# Substitution analysis of a minibinder against a DUF4303 domain-containing protein

The target is a bacterial protein containing a DUF4303 domain, and the starting design is a 64-residue minibinder.

Target sequence: MAVPTVEQLTDAVVDAAATAFRELFATGETFYYCVLITTGDALPPYIAAWSHESLANAGDPELDRWHYASSPYLDFGSQHFAPVRDLWFARPAIDTGDCRTEYDLRMTALESAMLRLDAADVFGSADARQRLMINVEVVPPDHTNTERAIRLNPPESITQWLAEAAEPLDDGTVA

Starting binder sequence: MSKLSKRERKRIKRFLEAHLIILELHYDFLADEIAAGTATPAMYDHIKLVAKRIAETKRELEKF

This is the structural model for those sequences.
Amino acid sequence: MAVPTVEQLTDAVVDAAATAFRELFATGETFYYCVLITTGDALPPYIAAWSHESLANAGDPELDRWHYASSPYLDFGSQHFAPVRDLWFARPAIDTGDCRTEYDLRMTALESAMLRLDAADVFGSADARQRLMINVEVVPPDHTNTERAIRLNPPESITQWLAEAAEPLDDGTVA
Amino acid sequence: MSKLSKRERKRIKRFLEAHLIILELHYDFLADEIAAGTATPAMYDHIKLVAKRIAETKRELEKF
């Protein structure tokens, strides 16, 4: 079986994430935070999200606002990601070769997928888009989450996240 | 570190708990593929890595 290419990974993530996020948006709730999550080993991704409605029911909204792990939408639409997991696990395990190259390839697929979803208006446009932060995040969080947030969003959509949740940039700067 | 606030410790613990849940789901998927005889060669390497990360995450959670 041929090793999946970065483009095949990207395509699968676009299909899975578009389906999952559109199902979330069909609830009629207003989402302010939509993320693809992976690990420092770039394992298969999953989505998480927060809506204003779901945050209103959170146990500690100040703590929970940007804390995807506390969201009721953690790993939402997991069934749609089965093809993604198949492709991810068909690639070599990250620790069996050039770890950095493999990590970068997988992270590129995730960020490219979110860019394609945004270009297709999955996350809305104009004012709606400016009220919604999207990201690709690693858990445990590190400075690269901030770098991707800046690349993926208009400045308006991440102002509050940068102030409240962002990991400092690699040089110690708070964006 | 002892300088972490109570709020920051709670935040980190919740991230580690979510991380562990996802790692265990990946492990179960890989174990099922191996048991069914449908695992690719790469999946044997993946399950070893995931198992190592599960053990590490559990050790980190013991600090909280």

The site spans helices, strands and loops of the target. The binder's first helix runs past target Leu63, His67, Val139, Tyr46 and Phe89, while its second helix also meets Phe89 and faces target loops bearing Asp41 and Asp95.

All structures and binding outcomes here are computed predictions, with no experiment behind them. Each variant is built on and compared with the best design so far, called the template.

## 1. L49I and R53N

With L49I and R53N, predicted binding suffers greatly. Binder Ile49 keeps the leucine's contacts with target Asp41 and Asp95 and adds Ala93. Binder Asn53, however, offers Asp41 only a hydrogen bond where arginine formed a salt bridge. Losing that charge pair is a plausible cause, although the substitutions are not separated.

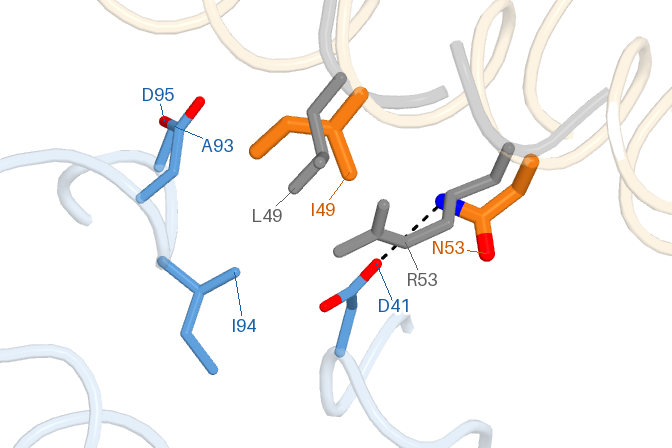
L49I and R53N near target Asp41, Ala93 and Asp95, with old side chains gray, new ones orange and target residues blue. Throughout, dashed lines are the polar contacts of just the one model drawn; a bond that most other predictions lack is treated as absent in the text.

## 2. I22W and L49V

I22W with L49V gives a worse predicted binder. Binder Trp22 extends beyond the isoleucine's partner, target Tyr46, to Thr38, Thr39, Leu43 and Pro44. The shorter Val49 retains target Asp95 but loses Asp41. Either crowding by the indole or the reduced reach of valine could be responsible.

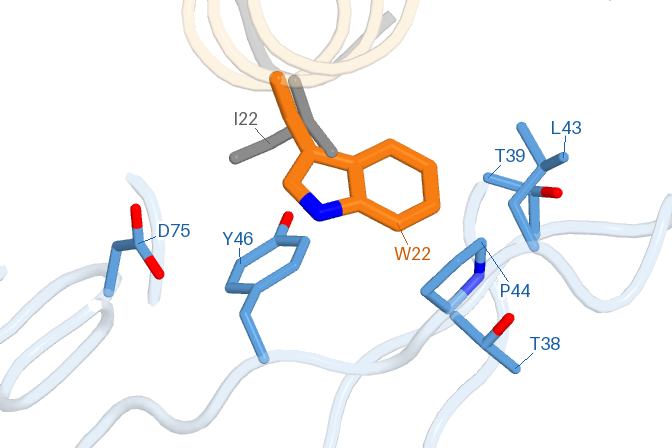
I22W beside target Thr38, Thr39, Leu43, Pro44 and Tyr46.

## 3. R14K and I22S

The R14K, I22S variant is predicted to bind about as strongly as the template. Binder Lys14 reproduces the arginine's salt bridge to target Asp64, hydrogen bond to Ser70 and contact with His67. Binder Ser22 still meets target Tyr46, suggesting that position 22 needs little hydrophobic bulk. The starting design remains the template.

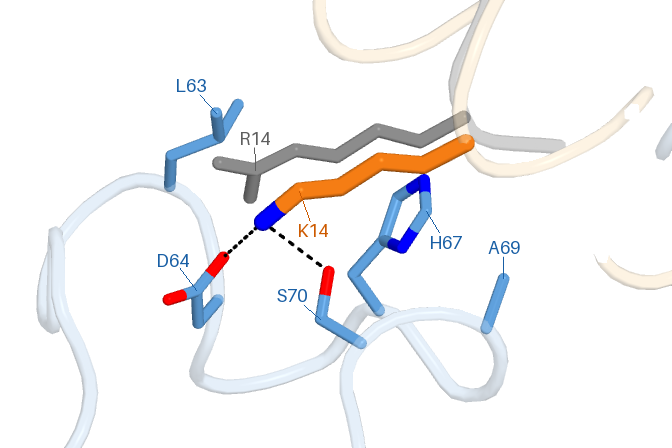
R14K with target Asp64, His67 and Ser70.

## 4. H19Y, L25F and F29W

Modelling places H19Y, L25F and F29W together above the template. Binder Tyr19 adds target Pro140 to the histidine's contacts with Thr39 and Val139. Binder Phe25 lies against target Arg85, whereas leucine only grazed Asp75, and Trp29 extends from target Phe89 to Arg85 and Asp86. The larger aromatic side chains probably cover more surface, though none can be credited alone. This variant becomes the template.

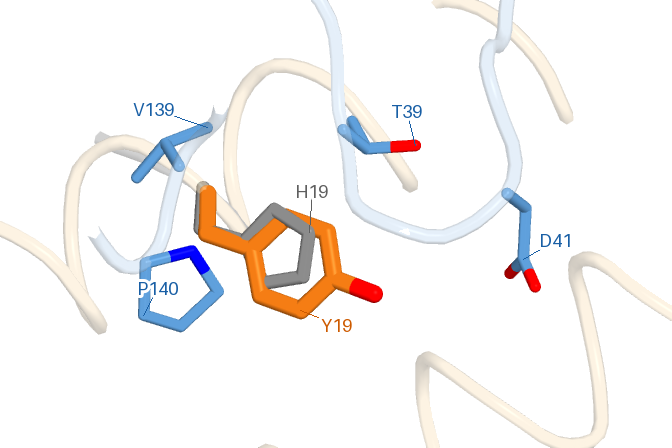
H19Y with target Thr39, Val139 and Pro140.

## 5. L49R, V50A and R53E

Predicted binding after L49R, V50A and R53E is much weaker. Binder Arg49 forms salt bridges with the leucine's neighbors, target Asp41 and Asp95, while Ala50 gives up a marginal contact with target Leu43. Binder Glu53 replaces the salt bridge to Asp41 with a like charge. Repulsion there may outweigh anything the new arginine supplies.

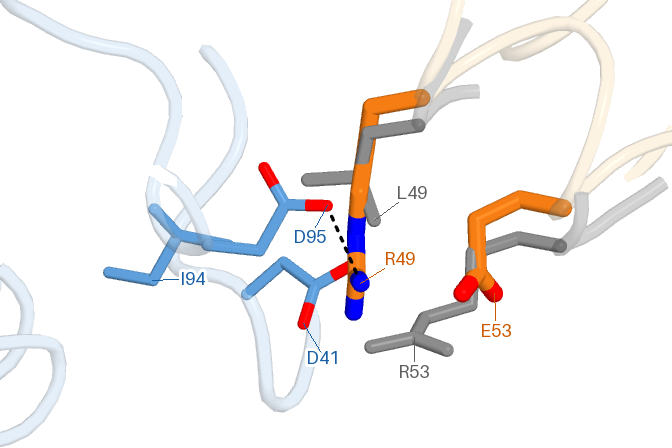
L49R and R53E near target Asp41, Ile94 and Asp95.

## 6. F25N, L30M and D45N

Relative to the template, F25N, L30M and D45N lower predicted affinity. Binder Met30 and Asn45 preserve their predecessors' contacts with target Phe89 and Thr96, respectively. Binder Asn25 loses the phenylalanine's contact with target Arg85 and only brushes Asp75, making removal of the ring the likeliest explanation.

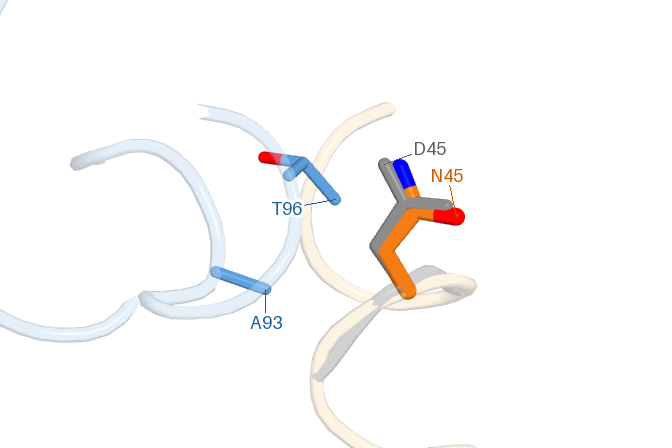
D45N beside target Ala93 and Thr96.

## 7. I22V and R53M

On introducing I22V and R53M, modelled binding deteriorates sharply. Binder Val22 meets target Tyr46 as isoleucine did. Binder Met53 is long but uncharged, so it forms no salt bridge and scarcely reaches target Asp41. Binder Leu49 also loses Asp41, and Tyr19 loses target Val139 and Pro140. Since a variant with serine at 22 was tolerated, position 53 is the likelier source.

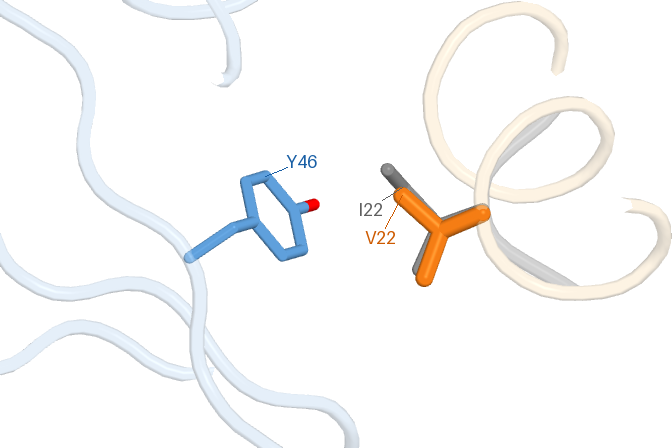
I22V beside target Tyr46.

## 8. R11F and L16I

R11F with L16I brings essentially no change in predicted binding. Binder Phe11 gives up the arginine's salt bridge to target Glu167 but rests against Leu63 and His67, keeping its backbone hydrogen bond to the latter. Binder Ile16 loses a faint contact with target Pro140. New packing may offset the lost charge pair. Neither substitution is retained.

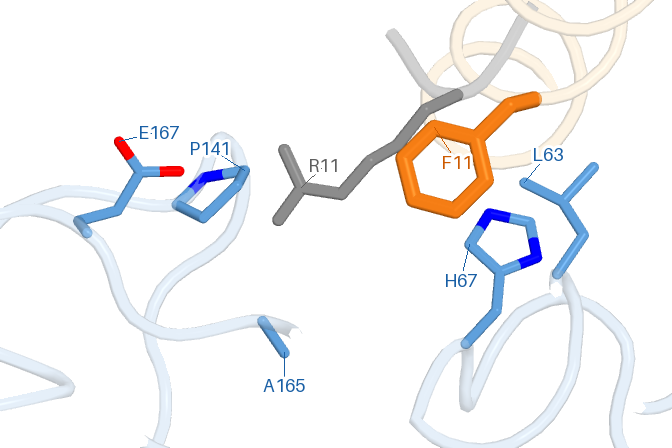
R11F among target Leu63, His67 and Glu167.

## 9. A18I and R53K

The A18I, R53K variant is expected to bind less strongly than the template. Binder Ile18 contacts target Ala69 as alanine did, and Lys53 preserves the salt bridge to target Asp41. Elsewhere, binder Leu49 loses Asp41 and Lys10 loses target Leu63. Lysine may be an imperfect stand-in for arginine, or isoleucine too bulky; the contacts do not settle which.

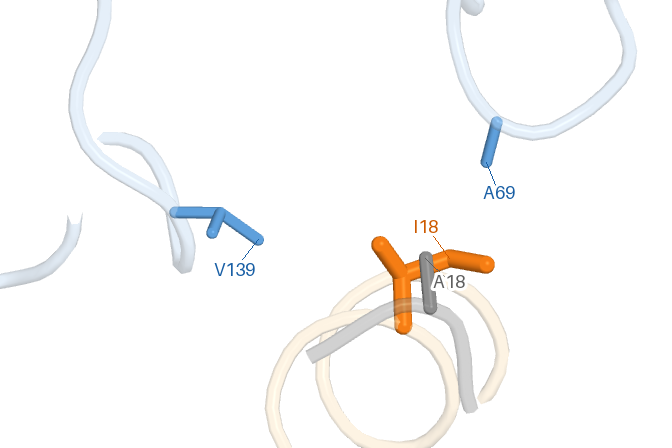
A18I near target Ala69 and Val139.

## 10. E33K and M43Y

The calculation ranks E33K with M43Y above the template. Binder Lys33 just reaches target Asp86, whereas the glutamate had no lasting contact, and Tyr43 replaces methionine against target Phe89. A positive charge near the aspartate or ring-to-ring packing could help, but these small contact changes explain the gain poorly. Both substitutions enter the template.

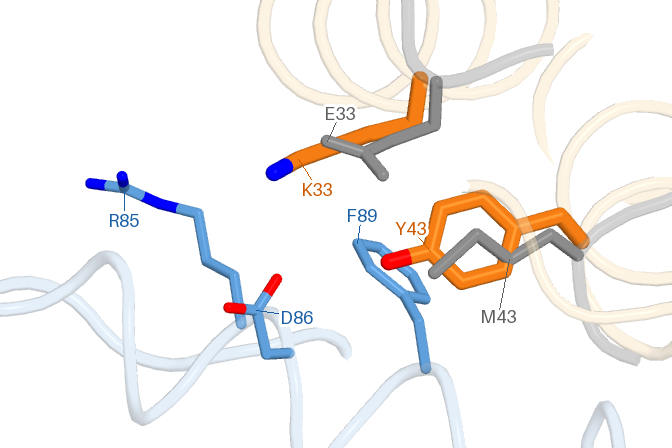
M43Y and E33K near target Arg85, Asp86 and Phe89.

## 11. L4M and L30E

Computed binding after L4M and L30E is about the same. Binder residue 4, in a loop, stays off the target in both forms. Binder Glu30 contacts target Phe89 as leucine did, perhaps through its methylene groups, so a fully hydrophobic side chain appears unnecessary here. The template is unchanged.

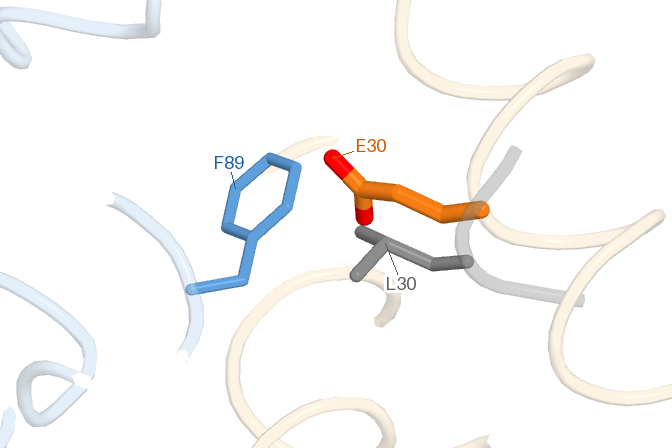
L30E beside target Phe89.

## 12. R14M and H26Q

Compared with the template, R14M and H26Q raise predicted affinity. Binder Met14 keeps target His67 but forfeits the salt bridge to Asp64. Binder Gln26 trades the histidine's contact with target Phe89 for Leu43, and adds a hydrogen bond to the backbone of its existing neighbor Pro44. Nearby, binder Ile22 shifts from target Tyr46 to Ile37, and Phe25 from Arg85 to Tyr46 and Leu74. The hydrogen bond and this repacking may both contribute. The pair is carried forward.

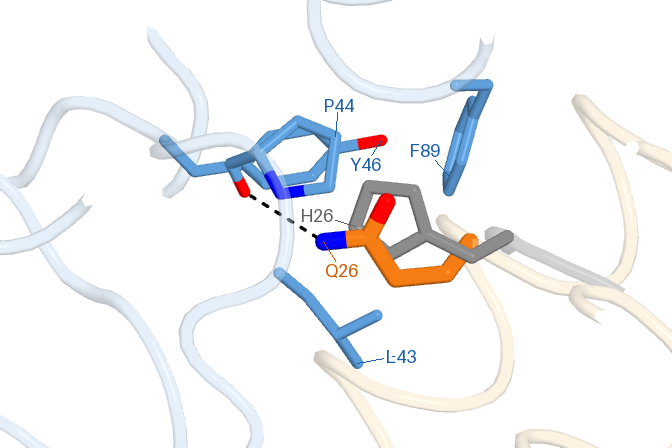
H26Q with target Leu43, Pro44 and Phe89.

## 13. L23R and F25V

With L23R and F25V, predicted binding falls steeply. Binder Arg23 makes fuller contact with target Leu43 than leucine did, but Val25 loses the phenylalanine's hold on target Tyr46, Leu74 and Asp75. Binder Arg11 also loses its bonds to target Ala165 and Glu167. As with asparagine, a short side chain at 25 seems unable to replace the ring.

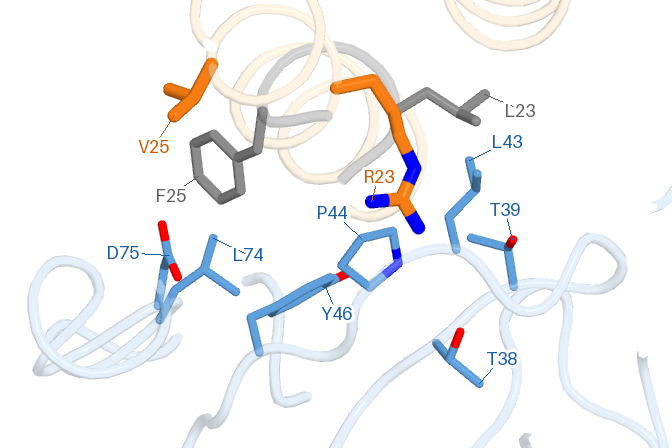
L23R and F25V near target Leu43, Tyr46, Leu74 and Asp75.

## 14. M14H and L49Y

M14H with L49Y yields a far worse predicted binder. Binder His14 contacts target His67 as methionine did. Binder Tyr49 keeps target Asp41 and Asp95, adding Ile94 and a hydrogen bond to Asp41, while Phe25 loses target Tyr46. The bulky tyrosine might disturb how the helices sit, but the contacts do not clearly account for so large a decline.

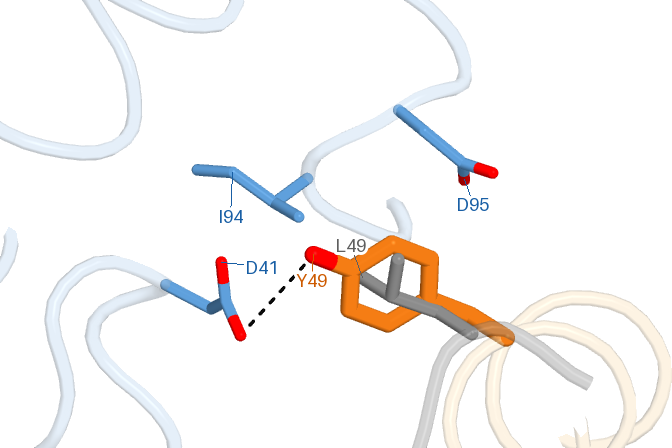
L49Y with target Asp41, Ile94 and Asp95.

## 15. Y19H, F25L and W29F

The Y19H, F25L, W29F variant is modelled as binding more weakly than the template. It reverses the substitutions of variant 4. Binder His19 loses target Pro140, Phe29 loses target Ala82, and Leu25 merely skims target Asp75, leaving Tyr46 and Leu74. This supports the value of the aromatic set as a whole.

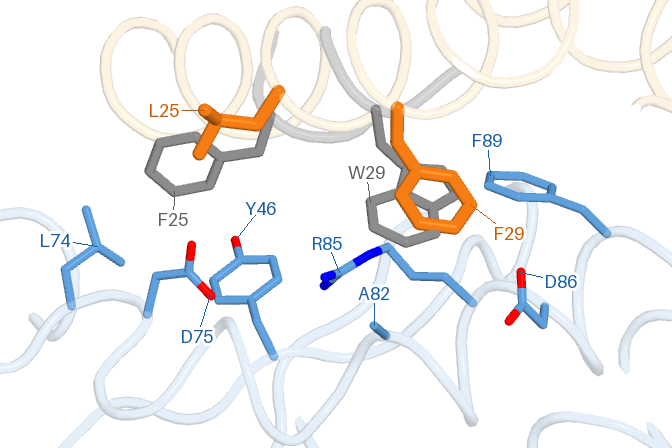
W29F and F25L near target Tyr46, Leu74, Ala82, Arg85 and Phe89.

## 16. E24N and A42P

Modelling puts E24N with A42P roughly level with the template. Binder residue 24 has no persistent target contact in either form. Binder Pro42, like alanine, only grazes target Phe89 and Arg91, now along with Ala90. Both positions appear peripheral, and neither substitution is kept.

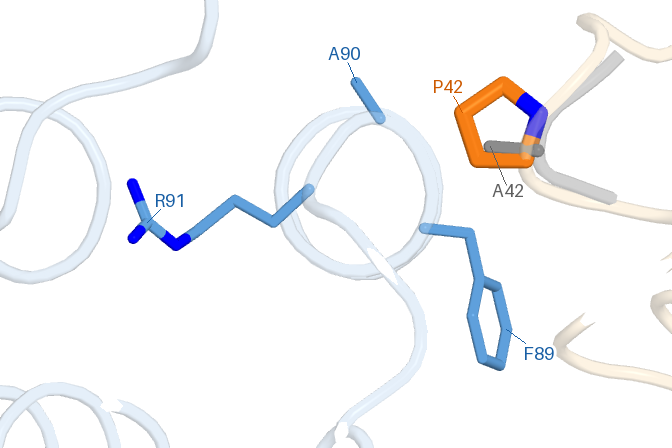
A42P near target Phe89, Ala90 and Arg91.

## 17. Q26N, W29F and Y43M

Predicted binding after Q26N, W29F and Y43M is about the same. The shorter binder Asn26 loses target Pro44 and its backbone hydrogen bond, but keeps Leu43 and gains Phe89. Binder Phe29 retains target Arg85 and Phe89 without Ala82, and Met43 meets Phe89 as tyrosine did. Barring compensation, none of the replaced residues is essential, which points toward Tyr19, Phe25 or both as the source of the gain in variant 4. The template stands.

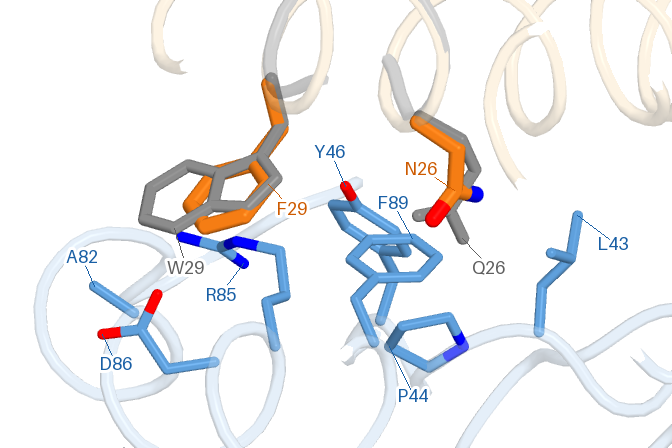
Q26N and W29F near target Leu43, Pro44, Arg85 and Phe89.

## Final design and interface preferences

The best design is variant 12, carrying R14M, H19Y, L25F, H26Q, F29W, E33K and M43Y. It is predicted to bind far better than the starting design, and its interface is modelled with confidence.

Final binder sequence: MSKLSKRERKRIKMFLEAYLIILEFQYDWLADKIAAGTATPAYYDHIKLVAKRIAETKRELEKF

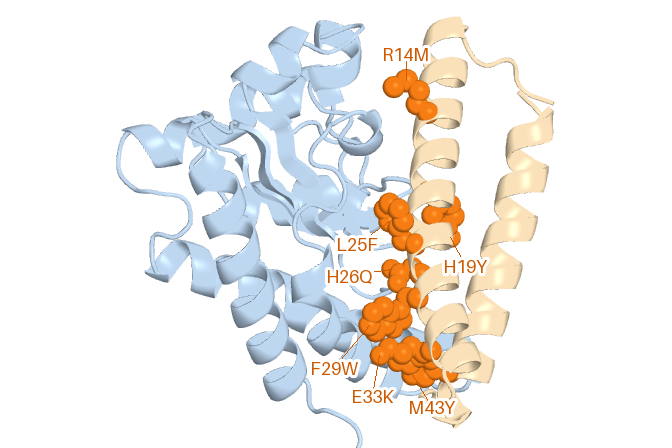
The final complex, with the target pale blue, the binder pale orange and side chains that differ from the start as orange spheres.

On the binder's first helix, the predictions favor aromatic side chains: Phe25 against target Tyr46, Leu74 and Asp75, Tyr19 against target Thr39, Val139 and Pro140, and tryptophan or phenylalanine at 29 against target Arg85 and Phe89. Binder positions 11, 22, 26 and 30 appear more permissive, and position 14 does not seem to need its original salt bridge.

On the second helix, they favor Arg53 paired with target Asp41, and Leu49 beside target Asp41 and Asp95. Binder position 43 accepts tyrosine or methionine against target Phe89. Binder Phe15, against target His67, Tyr68 and Pro141, and His46, hydrogen-bonded to the backbone of target Phe89 and Arg91, also form part of the interface but are never varied.

The predictions argue most clearly against neutral or acidic residues at binder position 53 and smaller, nonaromatic residues at 25. Every replacement of Leu49 also occurs in a variant predicted to be weaker, even when it adds contacts. Because substitutions are always tested in groups, these preferences are inferred from recurring patterns.